# Redesigning a minibinder for bacterial polynucleotide kinase

Our target is bacterial polynucleotide kinase.

Target sequence: MSKQGWIGVDLDGTLASYDNWKGVGHVGAPLMPMVNRVKQWLEEGVEVRIMTARAWSDGSVGRNLEVAVNTEAIQAWCKEHIGVVLPVTCTKDYFMVELWDDRAVRVDRNTGEPCAGCKGH

Starting binder: GRSREVVVEGIPWYLNRYGDRILILARVKGLSKEEAIRQAREVLRRLRVDPSKYEIYVVHYDDGSVRQYRL

The predicted pose of the binder on its target:
């Protein structure tokens, strides 16, 4: 397998169902089309990371505590529904090659135009 | 930034505010629901937070066991 970077997958609304906040560490039911896609990538040797605002911290001890609770819950959820523990991050780095997110608008590269059928806010 | 610490009976509690929602969190072993709520109310009192203005959750956990209650 060549080292091509990692695919970021959003949690709430993309990988897990979401309609409202239900507590620290709560993750909704798996959305199986996306879960199965992630499983196939993992079988192909692709690195996948959970890309979620739940991992964001301002560095304070209290926020870090909440992030720790959320991260443990997300990783347990990944083990249960995907079969492996995945890294959890809120940060895009140079090696992220794709982002899968229900709140993203795809733009066609070097055009400034959204893809056909994509709607922004 | 928005996290504030209050130590009640040797337990550091952290108040995190998200608009109308407040989380009052601690990492602590063996704390009962009733005691967690009592200490969280003390946190609110010391920080002069009016509980009627917020949706308030008390969260405490110990080694993967998370307990959460709405006030």
């Amino acid at each position: 397998m060549s080292k091509q970077g990692w695919i970021g997958v959003d949690l709430d609304g993309t990988l897990a169902s979401y309609d409202n906040w239900k507590g620290v560490g709560h993750v909704g039911a798996p959305l199986m089309p996306m879960v199965n896609r992630v499983k196939q990538w993992l079988e192909e040797g692709v690195e996948v990371r959970i890309m979620t605002a739940r991992a964001w911290s301002d560095g304070s001890v209290g926020r870090n505590l909440e992030v720790a609770v959320n991260t443990e819950a997300i990783q347990a959820w990944c083990k249960e529904h995907i079969g492996v523990v995945l890294p959890v991050t809120c940060t895009k780095d140079y090696f992220m090659v794709e982002l899968w997110d229900d709140r993203a608008v795809r733009v066609d590269r070097n055009t400034g135009e959204p893809c056909a059928g994509c709607k922004g806010h | 930034g928005r996290s504030r610490e209050v130590v009640v009976e040797g337990i550091p509690w952290y108040l995190n505010r998200y608009g109308d929602r407040i989380l009052i969190l601690a990492r602590v072993k063996g704390l009962s629901k009733e005691e967690a709520i009592r200490q969280a109310r003390e946190v609110l009192r010391r920080l002069r937070v009016d509980p009627s203005k917020y949706e308030i959750y008390v969260v405490h956990y110990d080694d993967g066991s998370v307990r959460q209650y709405r006030l």

Every structure and every effect on binding here is computed rather than measured.

## 1. Leu23Ile

We begin on the binder's third strand with Leu23Ile, a predicted gain. Leucine touches the target's Trp21, Val24 and Glu66. Isoleucine keeps Trp21 and Val24, while nearby binder Leu25 picks up target Leu65. Perhaps isoleucine helps because side chains that branch close to the backbone suit strands. We carry it forward.

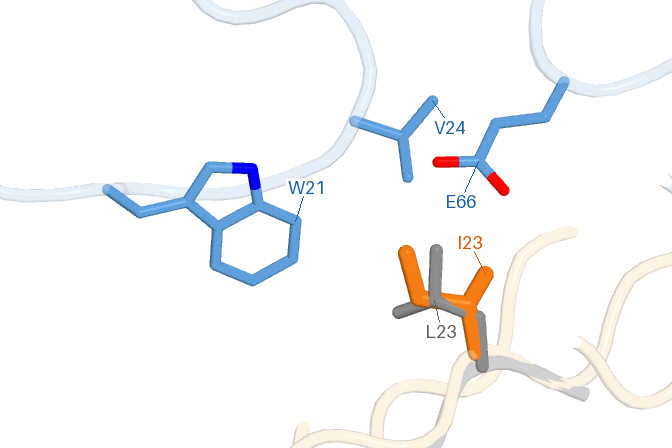
Leu23Ile, with the old side chain in gray, the new in orange, and target Trp21, Val24 and Glu66 in blue. Dashes in these pictures mark polar contacts in a single prediction; some don't hold up in repeat predictions, and the text doesn't count them.

## 2. Arg21Trp

On the same strand, Arg21Trp ranks lower than the best design so far. Either side chain rests against the target's Trp21, which happens to share its number. Pairing aromatic rings evidently brings no automatic benefit, and losing a flexible, positive side chain may be the cost.

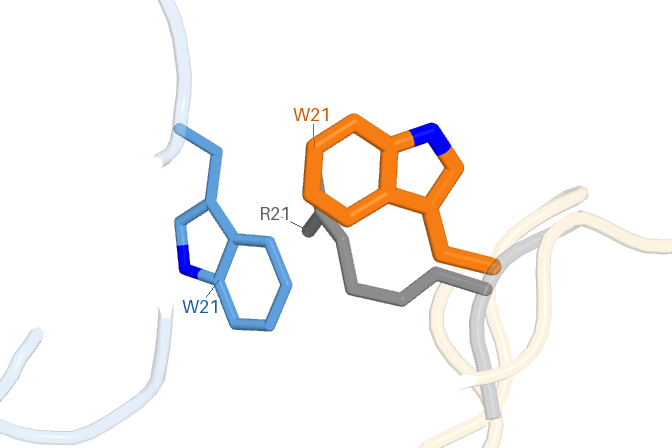
Binder Arg21Trp beside target Trp21.

## 3. Leu25Pro

Further along that strand, Leu25Pro is predicted to be harmful. Leucine lies against Leu65 and Glu66 of the target's helix. Proline reaches only Leu65, although binder Ile23 now meets Glu66. Proline also lacks a backbone amide hydrogen, so it may disturb the sheet.

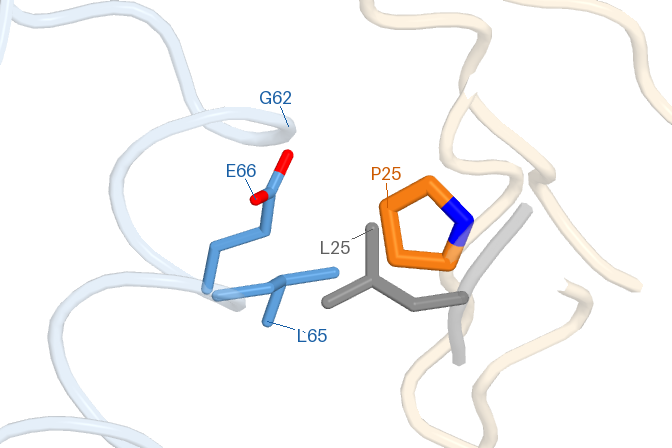
Leu25Pro with target Gly62, Leu65 and Glu66.

## 4. Tyr57Phe

Moving to the fourth strand, Tyr57Phe ranks about the same. Both rings lean on target Trp21, which suggests that the hydroxyl adds little at this stage. We keep tyrosine.

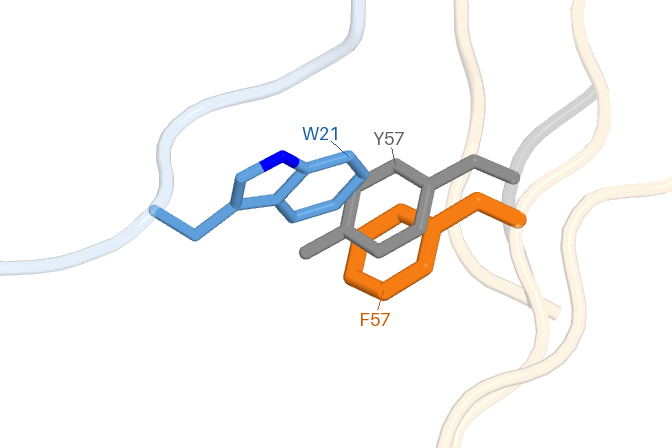
Tyr57Phe beside target Trp21.

## 5. Ile23Phe/Tyr57Ile

Now take Ile23Phe/Tyr57Ile, a large predicted loss. Beforehand, both binder residues touch target Trp21, and Ile23 also meets target Val24. Afterward, the binder cannot be placed reliably. Added bulk at one position and a missing ring at the other could spoil the fit around Trp21, but we cannot separate their effects.

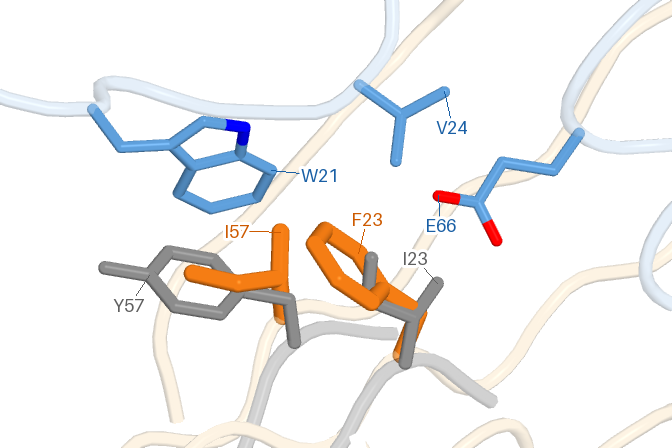
Ile23Phe/Tyr57Ile with target Trp21, Val24 and Glu66.

## 6. Arg2Pro/Val66Trp

The calculation favors Arg2Pro/Val66Trp. Binder position 2, in a loop, only grazes target Asp58 before and after. On the fifth strand, valine touches just target Val69, whereas tryptophan spans Gly25 in the target's loop and Val69 and Ala73 in its helix. Binder Tyr61 also gains contact with target Glu72.

That broad ring is the likelier explanation, although this step does not isolate it. We carry both replacements forward.

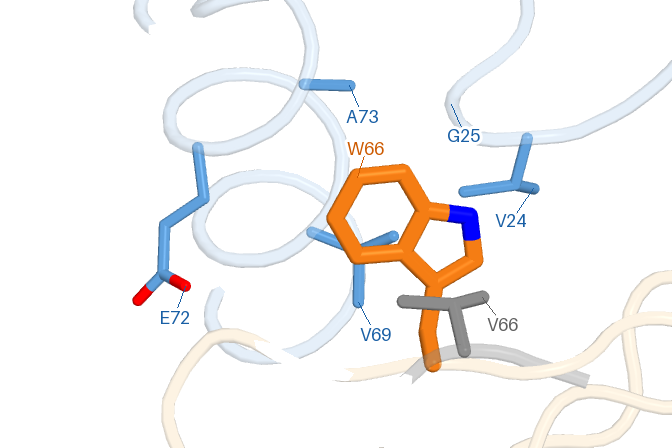
Val66Trp with target Val24, Gly25, Val69, Glu72 and Ala73.

## 7. Ser65Arg

Next door on the binder's fifth strand, Ser65Arg is predicted to be harmless, with no advantage. Neither side chain makes lasting contact with the target, so the added charge appears to have no partner there. Serine stays.

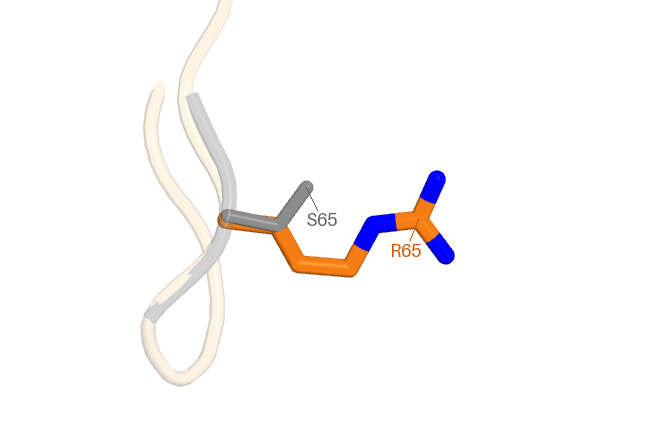
Ser65Arg, with no target residue close enough to be drawn.

## 8. Leu25Phe

Back on the third strand, Leu25Phe is disfavored by the calculation. The ring keeps leucine's contacts with target Leu65 and Glu66 and adds Val24 and Val69. But consider its neighbors: binder Val59 loses target Val24, and binder Tyr61 loses target Leu65, even as binder Tyr14 gains it. The larger side chain may win its contacts by crowding others out.

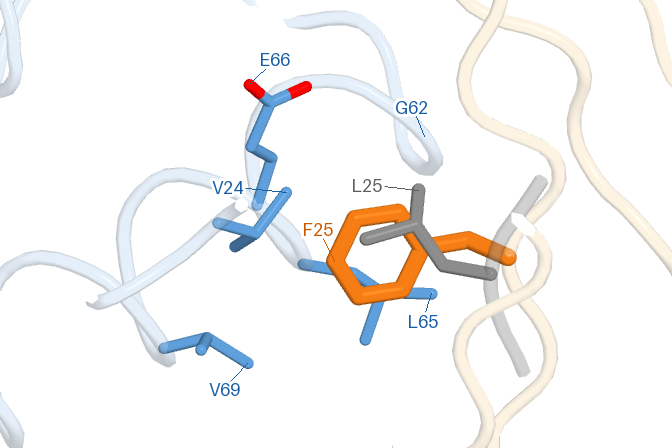
Leu25Phe among target Val24, Gly62, Leu65, Glu66 and Val69.

## 9. Pro2Glu

Pro2Glu brings neither a predicted gain nor a loss. Proline's faint contact with target Asp58 disappears, and glutamate finds no steady partner. We retain proline, but this indifference supports the idea that tryptophan matters more in step 6.

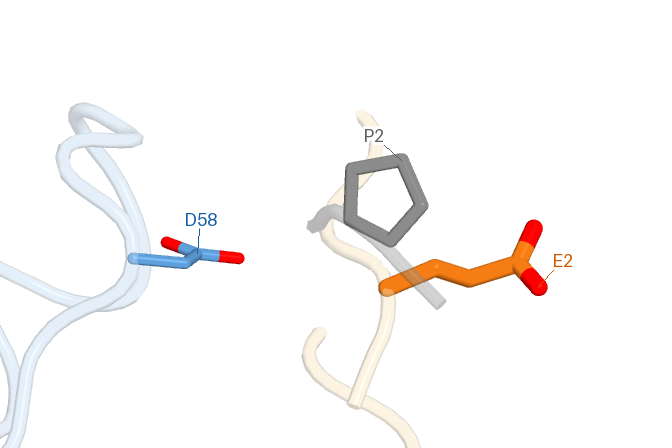
Pro2Glu near target Asp58.

## 10. Arg21Lys

Returning to binder position 21, Arg21Lys is predicted to be helpful. Lysine, like arginine, lies against target Trp21, and both offer a positive charge that can suit an aromatic face. The differences appear nearby, where binder Ile23 gains target Gly23, binder Glu55 gains target Trp21, and binder Tyr57 gains target Lys22. The slimmer lysine may let the sheet settle closer to this loop. This becomes the best design so far.

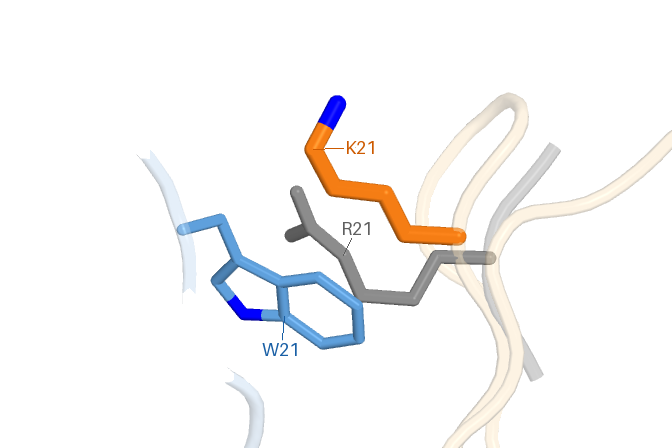
Binder Arg21Lys beside target Trp21.

## 11. Glu55Asp

With Glu55Asp, on the fourth strand, the design ranks essentially level. The shorter acid still reaches target Trp21, and binder Trp66 adds a contact with target Glu72. Either length seems acceptable, and we stay with glutamate.

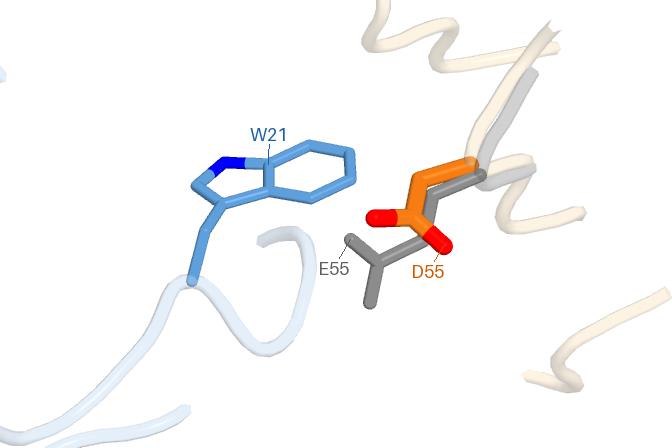
Glu55Asp beside target Trp21.

## 12. Gln68Leu

Gln68Leu, on the fifth strand, is strongly disfavored by the calculation. Glutamine hydrogen-bonds to the backbone of target Lys22 and Val24 while nestling against Gly23 and Val24. Leucine is similar in size, but its side chain cannot form those bonds, and the modelled binder has no dependable placement. The amide probably anchors the binder to this loop.

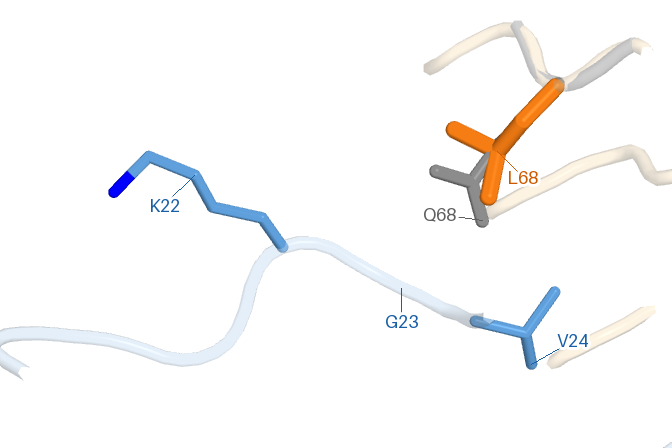
Gln68Leu laid onto the earlier design's pose, with target Lys22, Gly23 and Val24.

## 13. Gly1Ser/Lys21Arg

The pair Gly1Ser/Lys21Arg ranks lower. The binder's first residue has no persistent target contact in either form. Arginine still meets target Trp21, but binder Glu55 loses that residue and binder Ile23 loses target Gly23. Since this undoes the replacement tested alone in step 10, arginine is the likely cause.

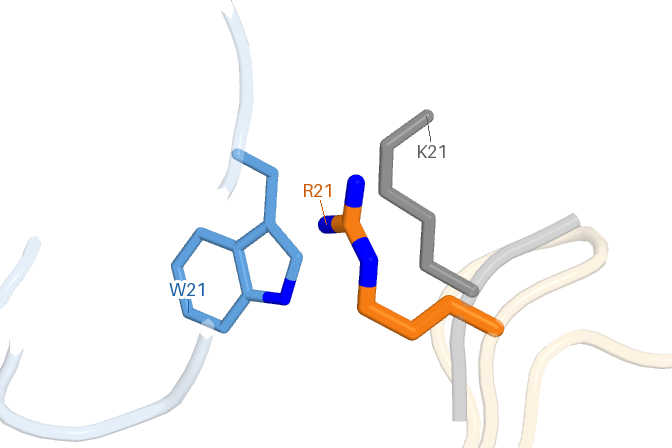
Binder Lys21Arg beside target Trp21.

## 14. Leu25Pro

We meet Leu25Pro again, now alongside binder Pro2, Lys21 and Trp66, and the predicted loss is large. Where leucine sits against target Leu65 and Glu66, proline leaves us without a trustworthy arrangement of the complex. Both attempts fit the idea that this strand needs a regular backbone.

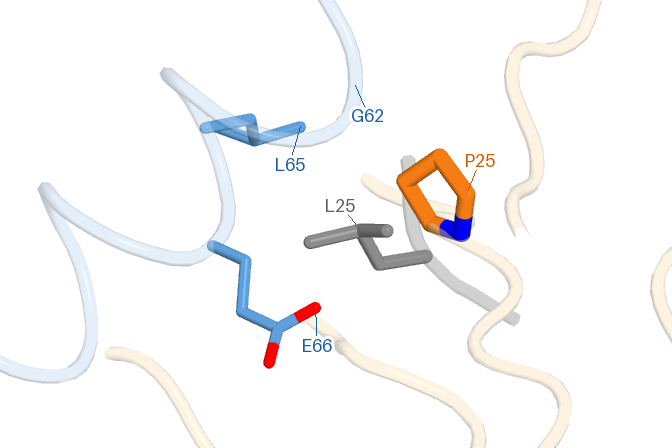
Leu25Pro laid onto the earlier design's pose, with target Gly62, Leu65 and Glu66.

## 15. Gly64Tyr

In a binder loop, Gly64Tyr is predicted to be very harmful. Glycine only brushes target Glu72, and tyrosine finds no stable contact. Elsewhere, binder Tyr61 loses its hydrogen bond to target Glu72, binder Glu55 loses target Trp21, and target Leu65 trades binder Arg27 for Tyr14. Such scattered changes suggest that glycine permits a turn that positions the surrounding strands.

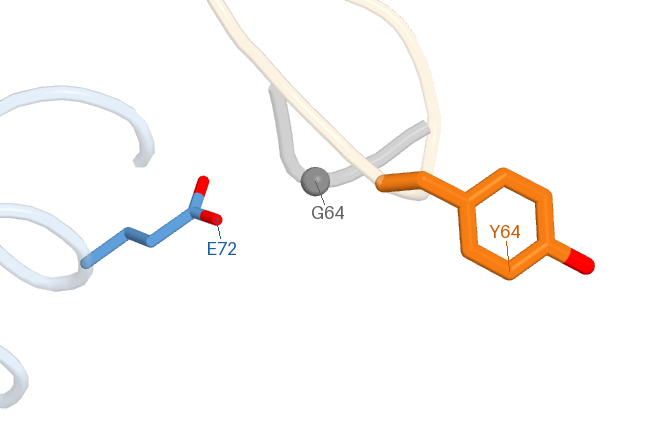
Gly64Tyr near target Glu72.

## 16. Lys21Trp

Lys21Trp ranks far lower than the best design so far. The new ring still touches target Trp21, but binder Glu55 no longer does. The direction agrees with step 2, though that contact alone hardly explains the size of the drop.

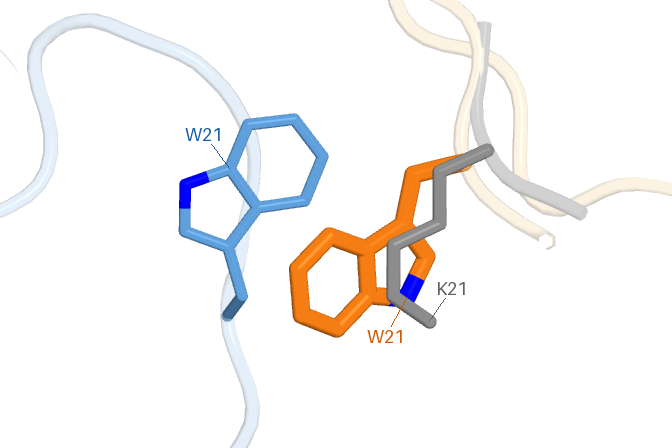
Binder Lys21Trp beside target Trp21.

## 17. Lys21Ile

What about a smaller hydrophobic residue? Lys21Ile gives a predicted loss. Its own contact with target Trp21 survives, but binder Glu55 loses that ring, and binder Ile23 loses target Gly23 and Glu66. Touching Trp21 seems insufficient, and lysine's reach and charge may both matter.

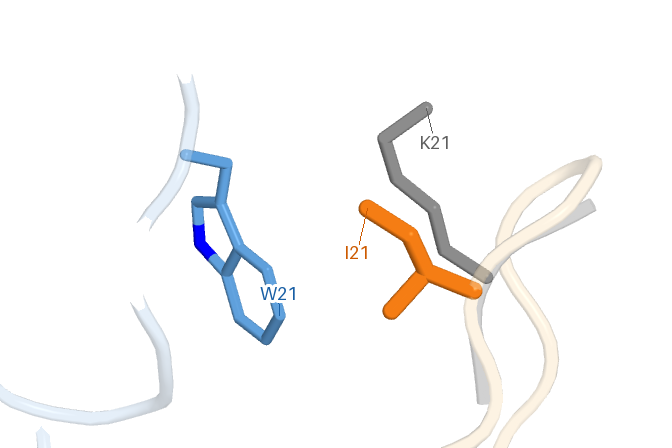
Binder Lys21Ile beside target Trp21.

## 18. Lys21Arg/Trp66Tyr

Together, Lys21Arg/Trp66Tyr are disfavored by the calculation. Tyrosine keeps target Val69, gives up Gly25, and touches Val24, hydrogen-bonding to its backbone. Arginine stays on target Trp21, while binder Glu55 loses it and binder Ile23 loses target Gly23 and Glu66. Arginine alone could explain the outcome, so we cannot judge tyrosine separately.

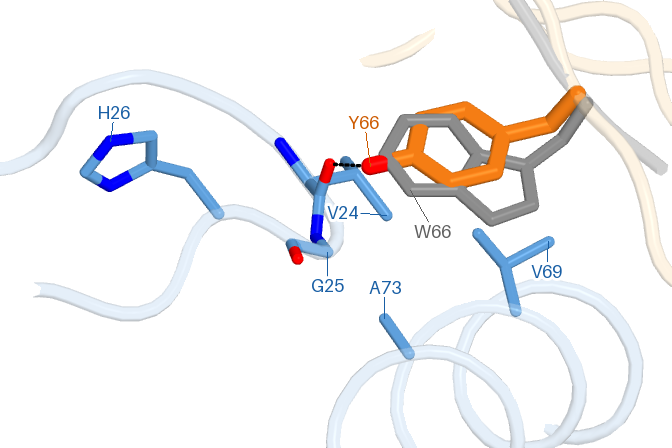
Trp66Tyr with target Val24, Gly25, His26, Val69 and Ala73.

## What this target wants

The best design overall comes from step 10. It carries Arg2Pro/Arg21Lys/Leu23Ile/Val66Trp, ranks far higher than the start, and has a confidently predicted interface.

Final binder: GPSREVVVEGIPWYLNRYGDKIIILARVKGLSKEEAIRQAREVLRRLRVDPSKYEIYVVHYDDGSWRQYRL

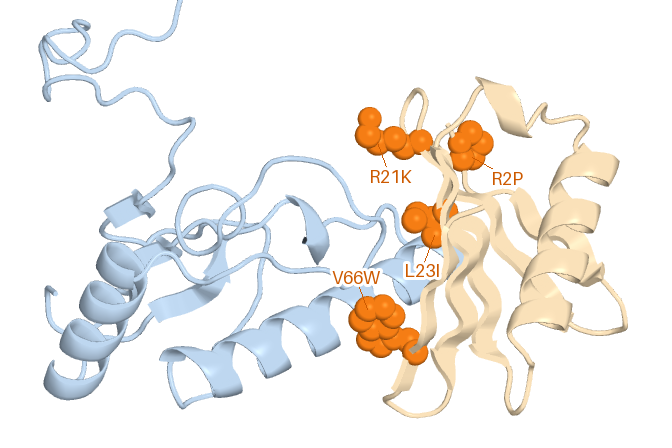
The final complex, with the target pale blue, the binder pale orange, and side chains that differ from the start as orange spheres.

So what should we take away? The predictions favor a sheet that covers both the target's Trp21 loop and its neighboring helix. Against the loop, they favor the binder's flexible, positive Lys21, its compact, branched Ile23, and the amide of Gln68, which bonds to the target backbone. Tyrosine or phenylalanine serves at binder position 57, and either acid at 55.

Along the helix, binder Asn16 and Tyr18 hydrogen-bond to target Glu66, and binder Tyr61 to target Glu72, though no step tests them. Leucine is preferred at binder position 25, and a broad tryptophan at 66 appears useful for bridging loop and helix.

On the binder, the predictions argue against proline or phenylalanine at 25, tryptophan, isoleucine or arginine in place of Lys21, leucine at 68, tyrosine in place of Gly64, and the combination Ile23Phe/Tyr57Ile. Above all, they favor side chains that fit the target while leaving their neighbors' contacts intact.